Side-chain replacements in a minibinder for dCTP deaminase

The target was dCTP deaminase from the Terrabacteria group: MILSDRDLKALLAAGLLVIEPWEERQLGPTSIDLRLGARLVKYRGSRLELGKEPPAIEEIKIDPQQGYELRPGEFILGCTLERIRIPNGYQGFIETKGDIARAGLQVHNGDGHIDPGSDHVLTLEITNLNSIPVVLYPGLFICQLFIHQLSSPCLREYRGKYFGQQGPTIYRPF

The starting minibinder had 68 residues: MDLSNEDDLEELRAYVDIFLSADPDERRRMLNSLSAQRGISSERTRLLQREAAKGNVAEVFAEILSAN

Predicted complex (target, then binder):
């Protein structure tokens, strides 16, 4: 059951759903708009082998004036500005905002789900599918969060290897 | 809170549904937090906790949401 703005307002007021920072204008009819954080990470090196240590990384802080020019076909890891806590009994899902999608960007690689009990910023897997560069700015509204009520409580809260991340995180084989 | 108003009834429903979906610790925190935000005393809040545990959830939230 997808939560409406009435349900989302109540869940926020109750302190069970946490969006930090929060502004009222983020609230849509069935969604919460989320912003791009200032930190990016990209892989360096010649290849990534699944099950093995990842290659070296480059950390980038987006210049708020110039932005980051994401070239056609370029893949980069970012994160939301907001820390998001999902209460037990609910699951989050993110999707690219409609205007950002029309600019040719994708914000996740099929892993847009956020487990109950999560409490962190969200890593975004950003790909430019356009044939021209797209410039990213920190604070840009880039994705939207939908909250679904579970039919029954989970047996376990999320405590996976990315729990509590404070910025974009890379592949972890263990 | 005016229970003859449909928007107020939908707001009440939203809080009741969230509460009923929450685990016992989340329920307790929800009532404490909302009561404090509305200026309800600690003593009255404990009584509201007991009323909610008896299943009088809609009445509890009607009181909380009507408090200023």
């Amino acid at each position: 059951m997808i939560l409406s703005d009435r349900d989302l307002k109540a869940l926020l007021a109750a302190g069970l759903l946490v969006i930090e920072p929060w502004e009222e204008r983020q609230l849509g009819p069935t969604s919460i708009d989320l912003r791009l954080g200032a930190r990016l990470v990209k892989y360096r090196g010649s290849r990534l082998e699944l099950g093995k240590e990842p290659p070296a990384i480059e950390e980038i802080k987006i210049d708020p004036q110039q932005g980051y020019e994401l070239r056609p076909g370029e893949f980069i890891l970012g994160c939301t500005l907001e820390r998001i806590r999902i209460p037990n009994g609910y699951q989050g899902f993110i999707e690219t905002k409609g205007d950002i999608a029309r600019a040719g960007l994708q914000v996740h690689n099929g892993d847009g789900h956020i487990d109950p009990g999560s409490d962190h910023v969200l890593t975004l897997e950003i790909t430019n599918l356009n044939s021209i560069p797209v410039v990213l700015y920190p604070g840009l509204f880039i994705c939207q969060l939908f909250i679904h009520q579970l039919s029954s409580p989970c047996l376990r809260e999320y405590r996976g290897k990315y729990f509590g991340q404070q910025g974009p995180t890379i592949y972890r084989p263990f | 809170m005016d229970l003859s108003n449909e928007d107020d009834l939908e707001e009440l429903r939203a809080y009741v549904d969230i509460f009923l979906s929450a685990d016992p610790d989340e329920r307790r925190r929800m009532l404490n937090s909302l009561s404090a935000q509305r200026g309800i005393s600690s003593e009255r809040t404990r009584l509201l906790q007991r009323e909610a545990a008896k299943g009088n959830v809609a009445e509890v939230f009607a009181e909380i949401l009507s408090a200023n």

All structures and binding outcomes here were computed rather than measured, and experiments might tell a different story.

1. The first candidate combined Y15H/I18V/E26D, with two replacements in the binder's helix 1 and one in helix 2. The starting design had no reliable placement on the target, so the old residues' contacts were unknown. The candidate came out behind in the prediction, leaving the start as the incumbent. It could not be placed either, so no contact explained the loss.

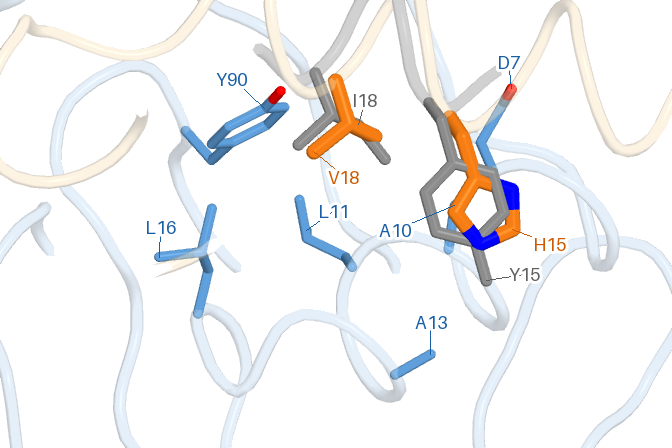
I18V and Y15H near target Ala10, Leu11 and Ala13, with old side chains gray, new ones orange and target residues blue. Here and below, any dashes link polar atoms that lie close in one sampled model; the text follows the consensus of the predictions, so the two can differ.

2. R29Q exchanged a helix 2 arginine, whose contacts were likewise unknown, for neutral glutamine. Predicted binding was stronger, and this became the incumbent. The binder now had a defined position, with its Gln29 hydrogen-bonded to the backbone of Gly15 in a target loop. Both that bond and the removal of a positive charge may have helped.

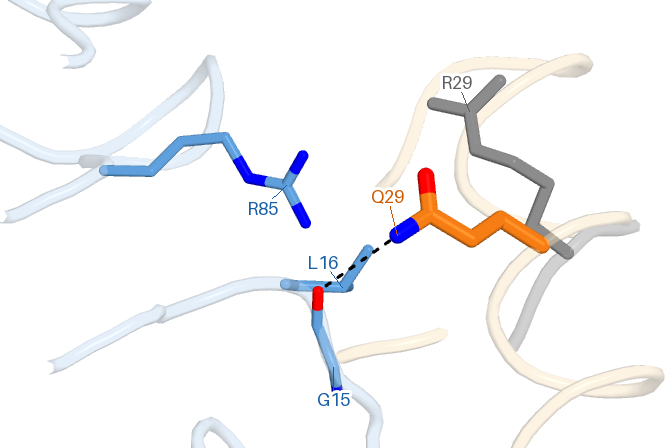
R29Q beside target Gly15, Leu16 and Arg85.

3. Next came R13H/I18Y/E26V. Binder Arg13 had no lasting contact, but Ile18 rested against target Ala10 and Leu11, and Glu26 touched target Leu16 and Asn88, bonding to the latter's backbone. The candidate fell far behind in the prediction and had no dependable placement. Crowding at position 18 or loss of the polar group at 26 could have been responsible.

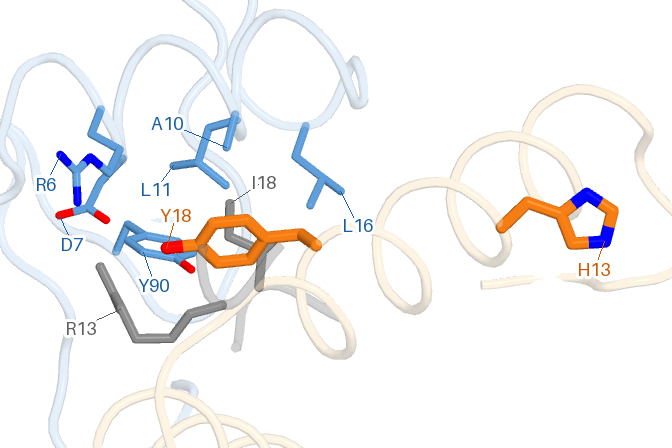
I18Y and R13H with target Arg6, Ala10 and Leu11.

4. D7L/E10G/L34R altered three contacts with the target's helix. Binder Asp7 formed a salt bridge and a backbone hydrogen bond with target Arg6, Glu10 leaned on that same arginine, and Leu34 covered target Ala13 and Ala14. Predicted binding was much weaker, with no clear docking position. Stripping acids from around an arginine and putting a charge against alanines were both plausible costs.

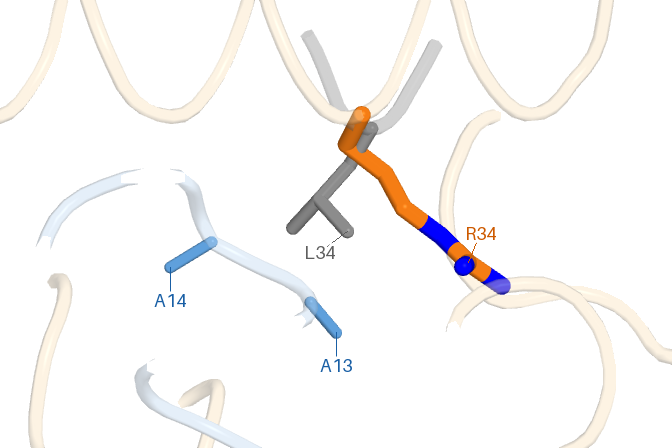
L34R next to target Ala13 and Ala14.

5. S33V replaced a helix 2 serine that only grazed target Ala13 and Ala14. It came out behind in the prediction, and the binder's position became uncertain. Such light contact did little to explain the loss, although a branched, nonpolar side chain may have fitted poorly so near the target's backbone.

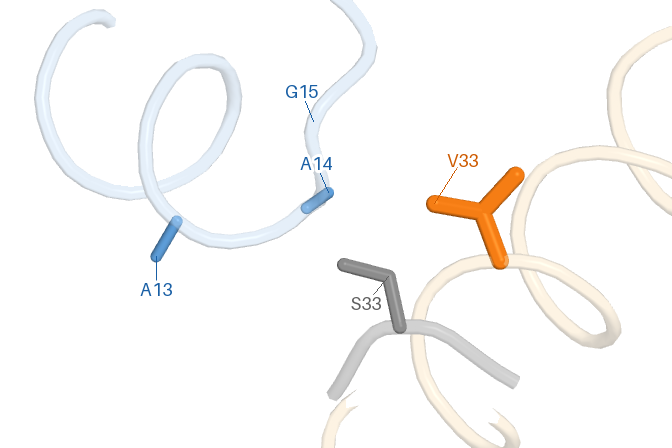
S33V facing target Ala13, Ala14 and Gly15.

6. In helix 1, S21Y put an aromatic ring where serine had hydrogen-bonded to target Gln149. The prediction was essentially level, and the incumbent stayed. Tyrosine lay against target Gly89, Tyr90, Gln149 and Ser152 and bonded to the backbones of Leu150 and Ser152. Why this broader contact brought no gain here was unclear.

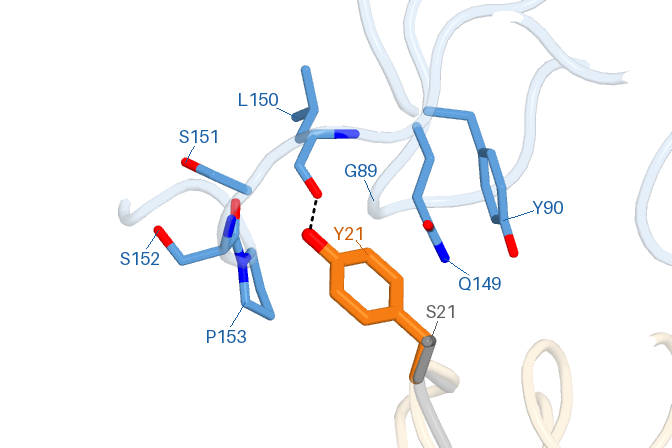
S21Y among target Gly89, Tyr90, Gln149, Leu150 and Ser152.

7. S21Q/E26Q introduced glutamine for both the serine bonded to target Gln149 and the glutamate beside target Leu16 and Asn88. The pair came out ahead in the prediction and was carried forward. Binder Gln21 kept the Gln149 bond and added packing there, while Gln26 retained the Leu16 contact and the bond to the Asn88 backbone. Binder Asp23 lost its own bond to Asn88. Longer reach at 21 or neutrality at 26 may have outweighed that loss.

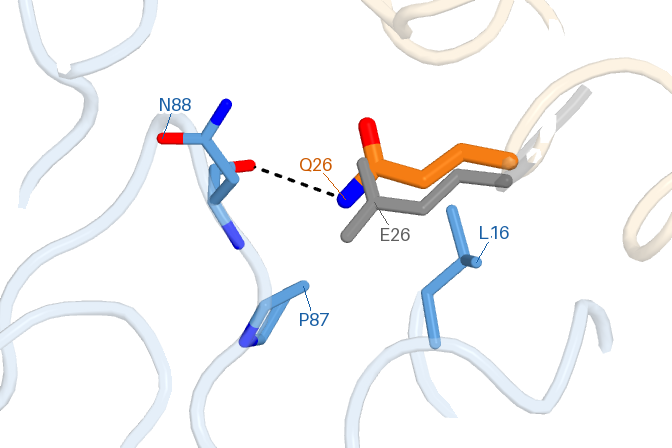
E26Q alongside target Leu16, Pro87 and Asn88.

8. Q29N shortened the binder side chain that bonded to the backbone of target Gly15. Binding was predicted to be weaker, so glutamine stayed. Asn29 made no persistent contact with the target. It offered the same amide group on a stalk one carbon shorter, which suggested that reach mattered here.

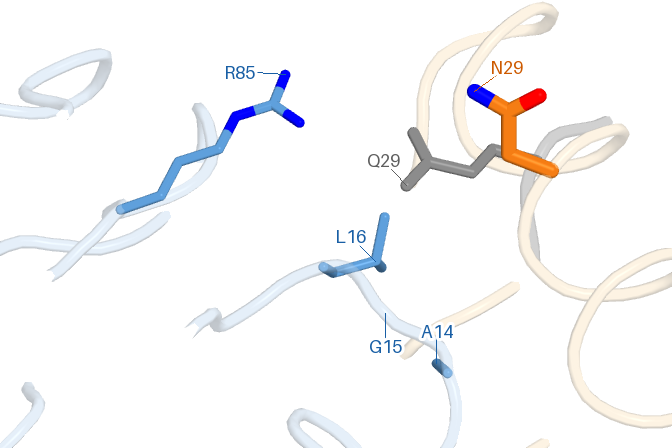
Q29N near target Ala14, Gly15 and Leu16.

9. A14P placed proline in helix 1, where the binder's alanine brushed target Arg6, Asp7 and Ala10. Predicted binding was about the same, and the replacement was not kept. Pro14 pressed against target Arg6, and binder Gln21 gained a bond to the backbone of target Gly89. However, the binder lost its Asp7 salt bridge and Glu10 packing with Arg6, plus Tyr15's contact with target Ala13. Gains and losses may have cancelled.

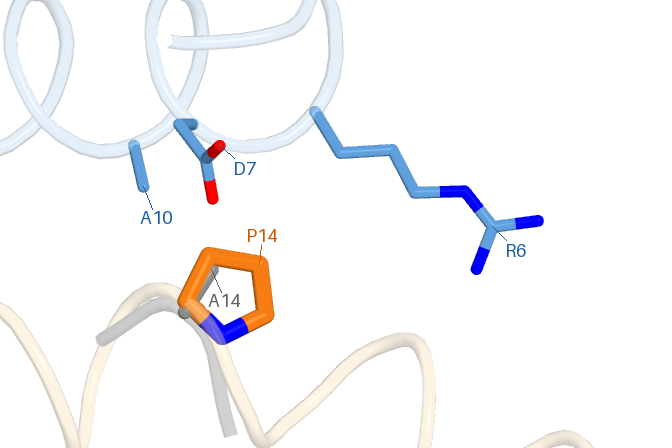
A14P opposite target Arg6, Asp7 and Ala10.

10. Y15F removed the hydroxyl from a helix 1 tyrosine lying over target Ala10 and Ala13. The prediction put this candidate far behind the incumbent, and it could not be docked with confidence. No hydrogen bond from that hydroxyl to the target had been evident, so the contacts did not explain the drop in this sequence background.

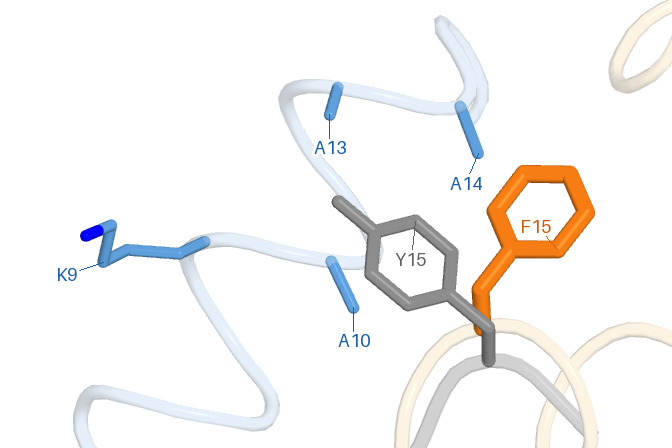
Y15F beside target Lys9, Ala10, Ala13 and Ala14.

11. A14R/L34Y enlarged two binder residues: Ala14, lightly touching target Arg6, Asp7 and Ala10, and Leu34, seated on target Ala13 and Ala14. Predicted binding weakened sharply. Yet Arg14 formed a salt bridge with target Asp7, and Tyr34 bonded to the backbone of target Ala10. Despite these and other gains, binder Tyr15 lost contact with target Ala13, and binder Ile18 with target Ala10. The added bulk may have disturbed packing worth more than the new bonds.

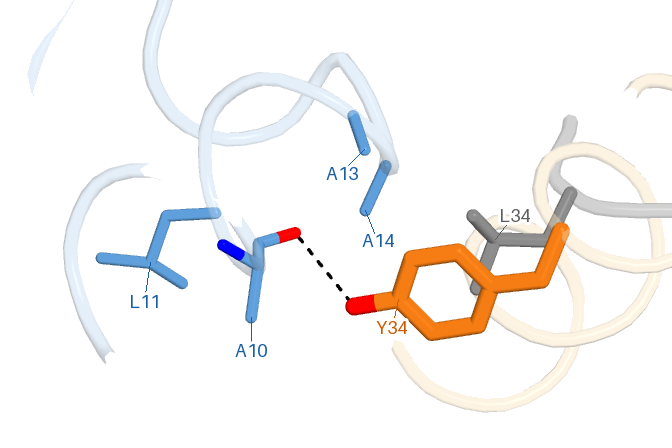
L34Y with target Ala10, Leu11, Ala13 and Ala14.

12. Q26M/Q29Y/Q37Y replaced three helix 2 glutamines, which bonded to the target backbone at Asn88, Gly15 and Ala13, respectively. This candidate finished far behind in the prediction, without a trustworthy position on the target. Losing the amides that engaged the backbone was a likely cause, though no single replacement could be blamed.

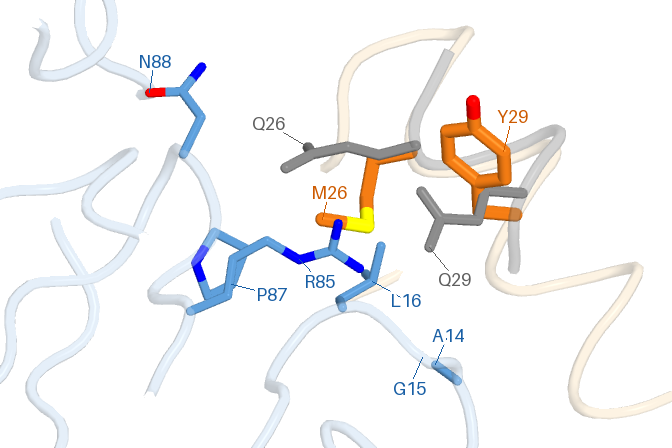
Q29Y and Q26M laid onto the earlier design's pose, near target Gly15, Leu16 and Asn88.

13. Q21Y tried tyrosine at binder position 21 again, now replacing a glutamine that touched and bonded to target Gln149. Stronger predicted binding made it the new incumbent. The ring settled against target Gly89, Tyr90 and Gln149, with hydrogen bonds to the backbones of Gly89 and Leu150. Bridging these target segments probably helped. Tyrosine had brought no gain in candidate 6, which differed only in having Glu26, so its value appeared to depend on that background.

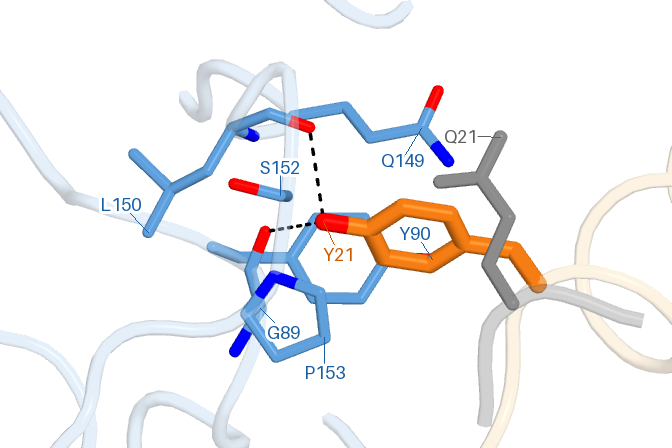
Q21Y among target Gly89, Tyr90, Gln149 and Leu150.

14. Y21R/Q29R/S66A changed that bridging tyrosine, the glutamine contacting target Gly15 and Leu16, and a helix 4 serine with no regular target contact. Predicted binding was much weaker. Binder Arg21 engaged only target Gln149, Ala66 made no lasting contact, and Arg29 sat close to target Arg85. Lost ring packing and repulsion between the arginines were likely costs, the latter consistent with candidate 2.

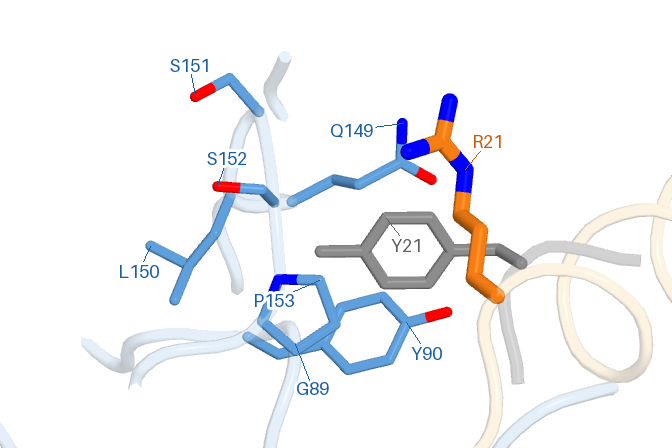
Y21R with target Gly89, Tyr90, Gln149 and Leu150.

15. D7R reversed the charge of the helix 1 aspartate paired with target Arg6. The candidate came out behind in the prediction. Binder Arg7 held no stable contact, so both the salt bridge and the backbone hydrogen bond were gone. The target's arginine apparently favored an acidic partner here.

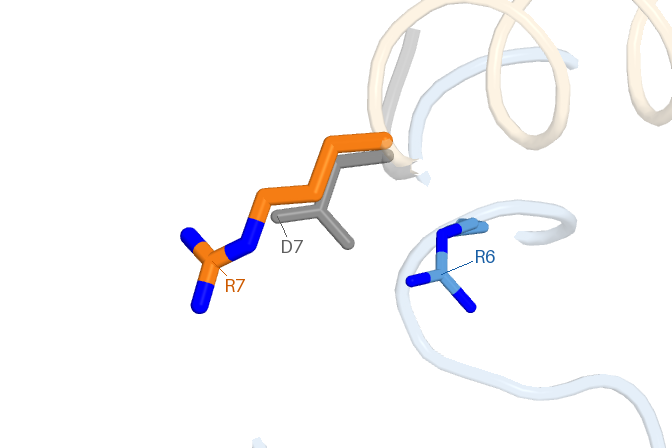
D7R next to target Arg6.

16. E11D/Y15F/L31F involved binder Glu11, which skimmed target Arg6, Tyr15, which covered target Ala10 and Ala13, and Leu31, which had no sustained contact. The trio came out ahead in the prediction and became the incumbent. Asp11 formed a salt bridge with Arg6, Phe15 kept the tyrosine's contacts, and Phe31 stayed off the target. Binder Ser33 gained backbone bonds to target Ala13 and Gly15 and packing against Ala14, while binder Gln29 lost its Gly15 bond and Leu34 its Ala14 contact. The salt bridge may have helped, but credit could not be assigned. Y15F had fared badly alone in an earlier incumbent, so its effect seemed to depend on context.

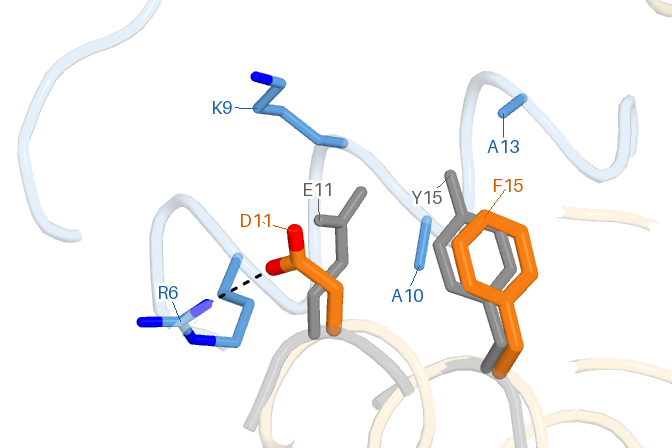
Y15F and E11D near target Arg6, Ala10 and Ala13.

17. S33L put leucine in place of the serine now bonded to the backbones of target Ala13 and Gly15. Predicted binding dropped steeply. Leu33 still touched target Ala14 but lacked those bonds, and binder Gln37 lost its hold on target Ala13, although Gln29 regained its Gly15 bond. As with valine earlier, a larger nonpolar group seemed ill suited to this close approach.

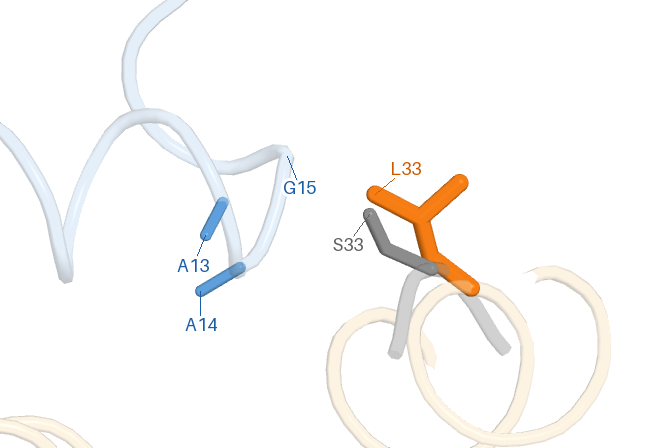
S33L facing target Ala13, Ala14 and Gly15.

18. F15Y/I18V/Q26Y altered the binder's phenylalanine over target Ala10 and Ala13, its isoleucine against target Ala10 and Leu11, and its glutamine at target Leu16 and Asn88. The candidate landed far behind in the prediction, with no reliable placement. Reduced packing at 18 or loss of the amide at 26 may have contributed, but the effects could not be separated.

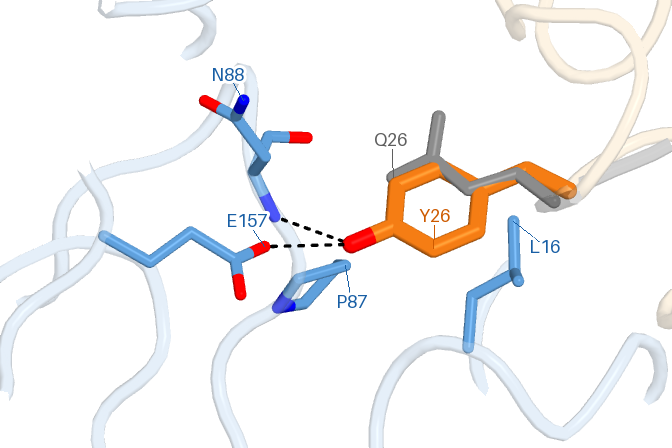
Q26Y alongside target Leu16, Pro87, Asn88 and Glu157.

Candidate 16 was the best overall, far ahead of the start in the prediction and with a confidently modelled interface. It carried E11D/Y15F/S21Y/E26Q/R29Q/L31F: MDLSNEDDLEDLRAFVDIFLYADPDQRRQMFNSLSAQRGISSERTRLLQREAAKGNVAEVFAEILSAN

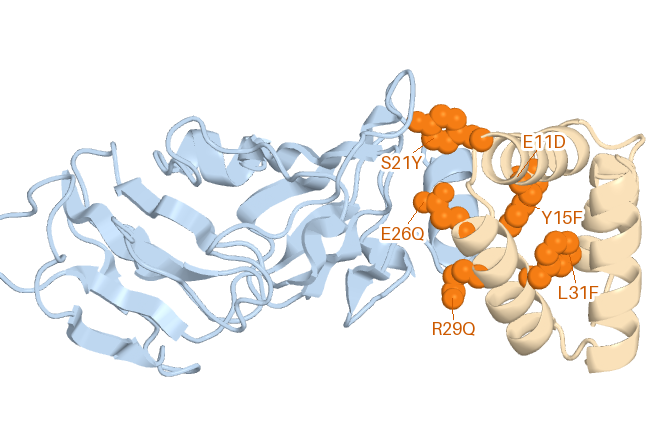
The final complex, with the target pale blue, the binder pale orange and side chains that differ from the start as orange spheres.

The predictions favored a binder that met this target with two helices. On helix 1, acidic Asp7, Glu10 and Asp11 gathered around target Arg6. Phe15 and Ile18, joined by Met30 and Leu34 from helix 2, supplied nonpolar cover for target Ala10, Leu11, Ala13, Ala14 and Leu16. At binder position 21, tyrosine was favored once Gln26 was present, combining ring packing with bonds to the backbones of target Gly89 and Leu150.

Along helix 2, the predictions favored neutral polar side chains beside the target's exposed backbone: glutamine at 26 for target Asn88, glutamine at 29 near target Gly15 and Leu16, a small serine at 33 for target Ala13 and Gly15, and glutamine at 37 for target Ala13. The evidence was most direct at positions 7, 21, 29 and 33, which were changed singly, while the preferred ring at 15 depended on context.

The predictions disfavored positive charge at binder positions 7 and 29, a shorter amide at 29, and larger nonpolar residues at 33. Enlarging 14 and 34 together also weakened predicted binding, even though it added a salt bridge and hydrogen bonds.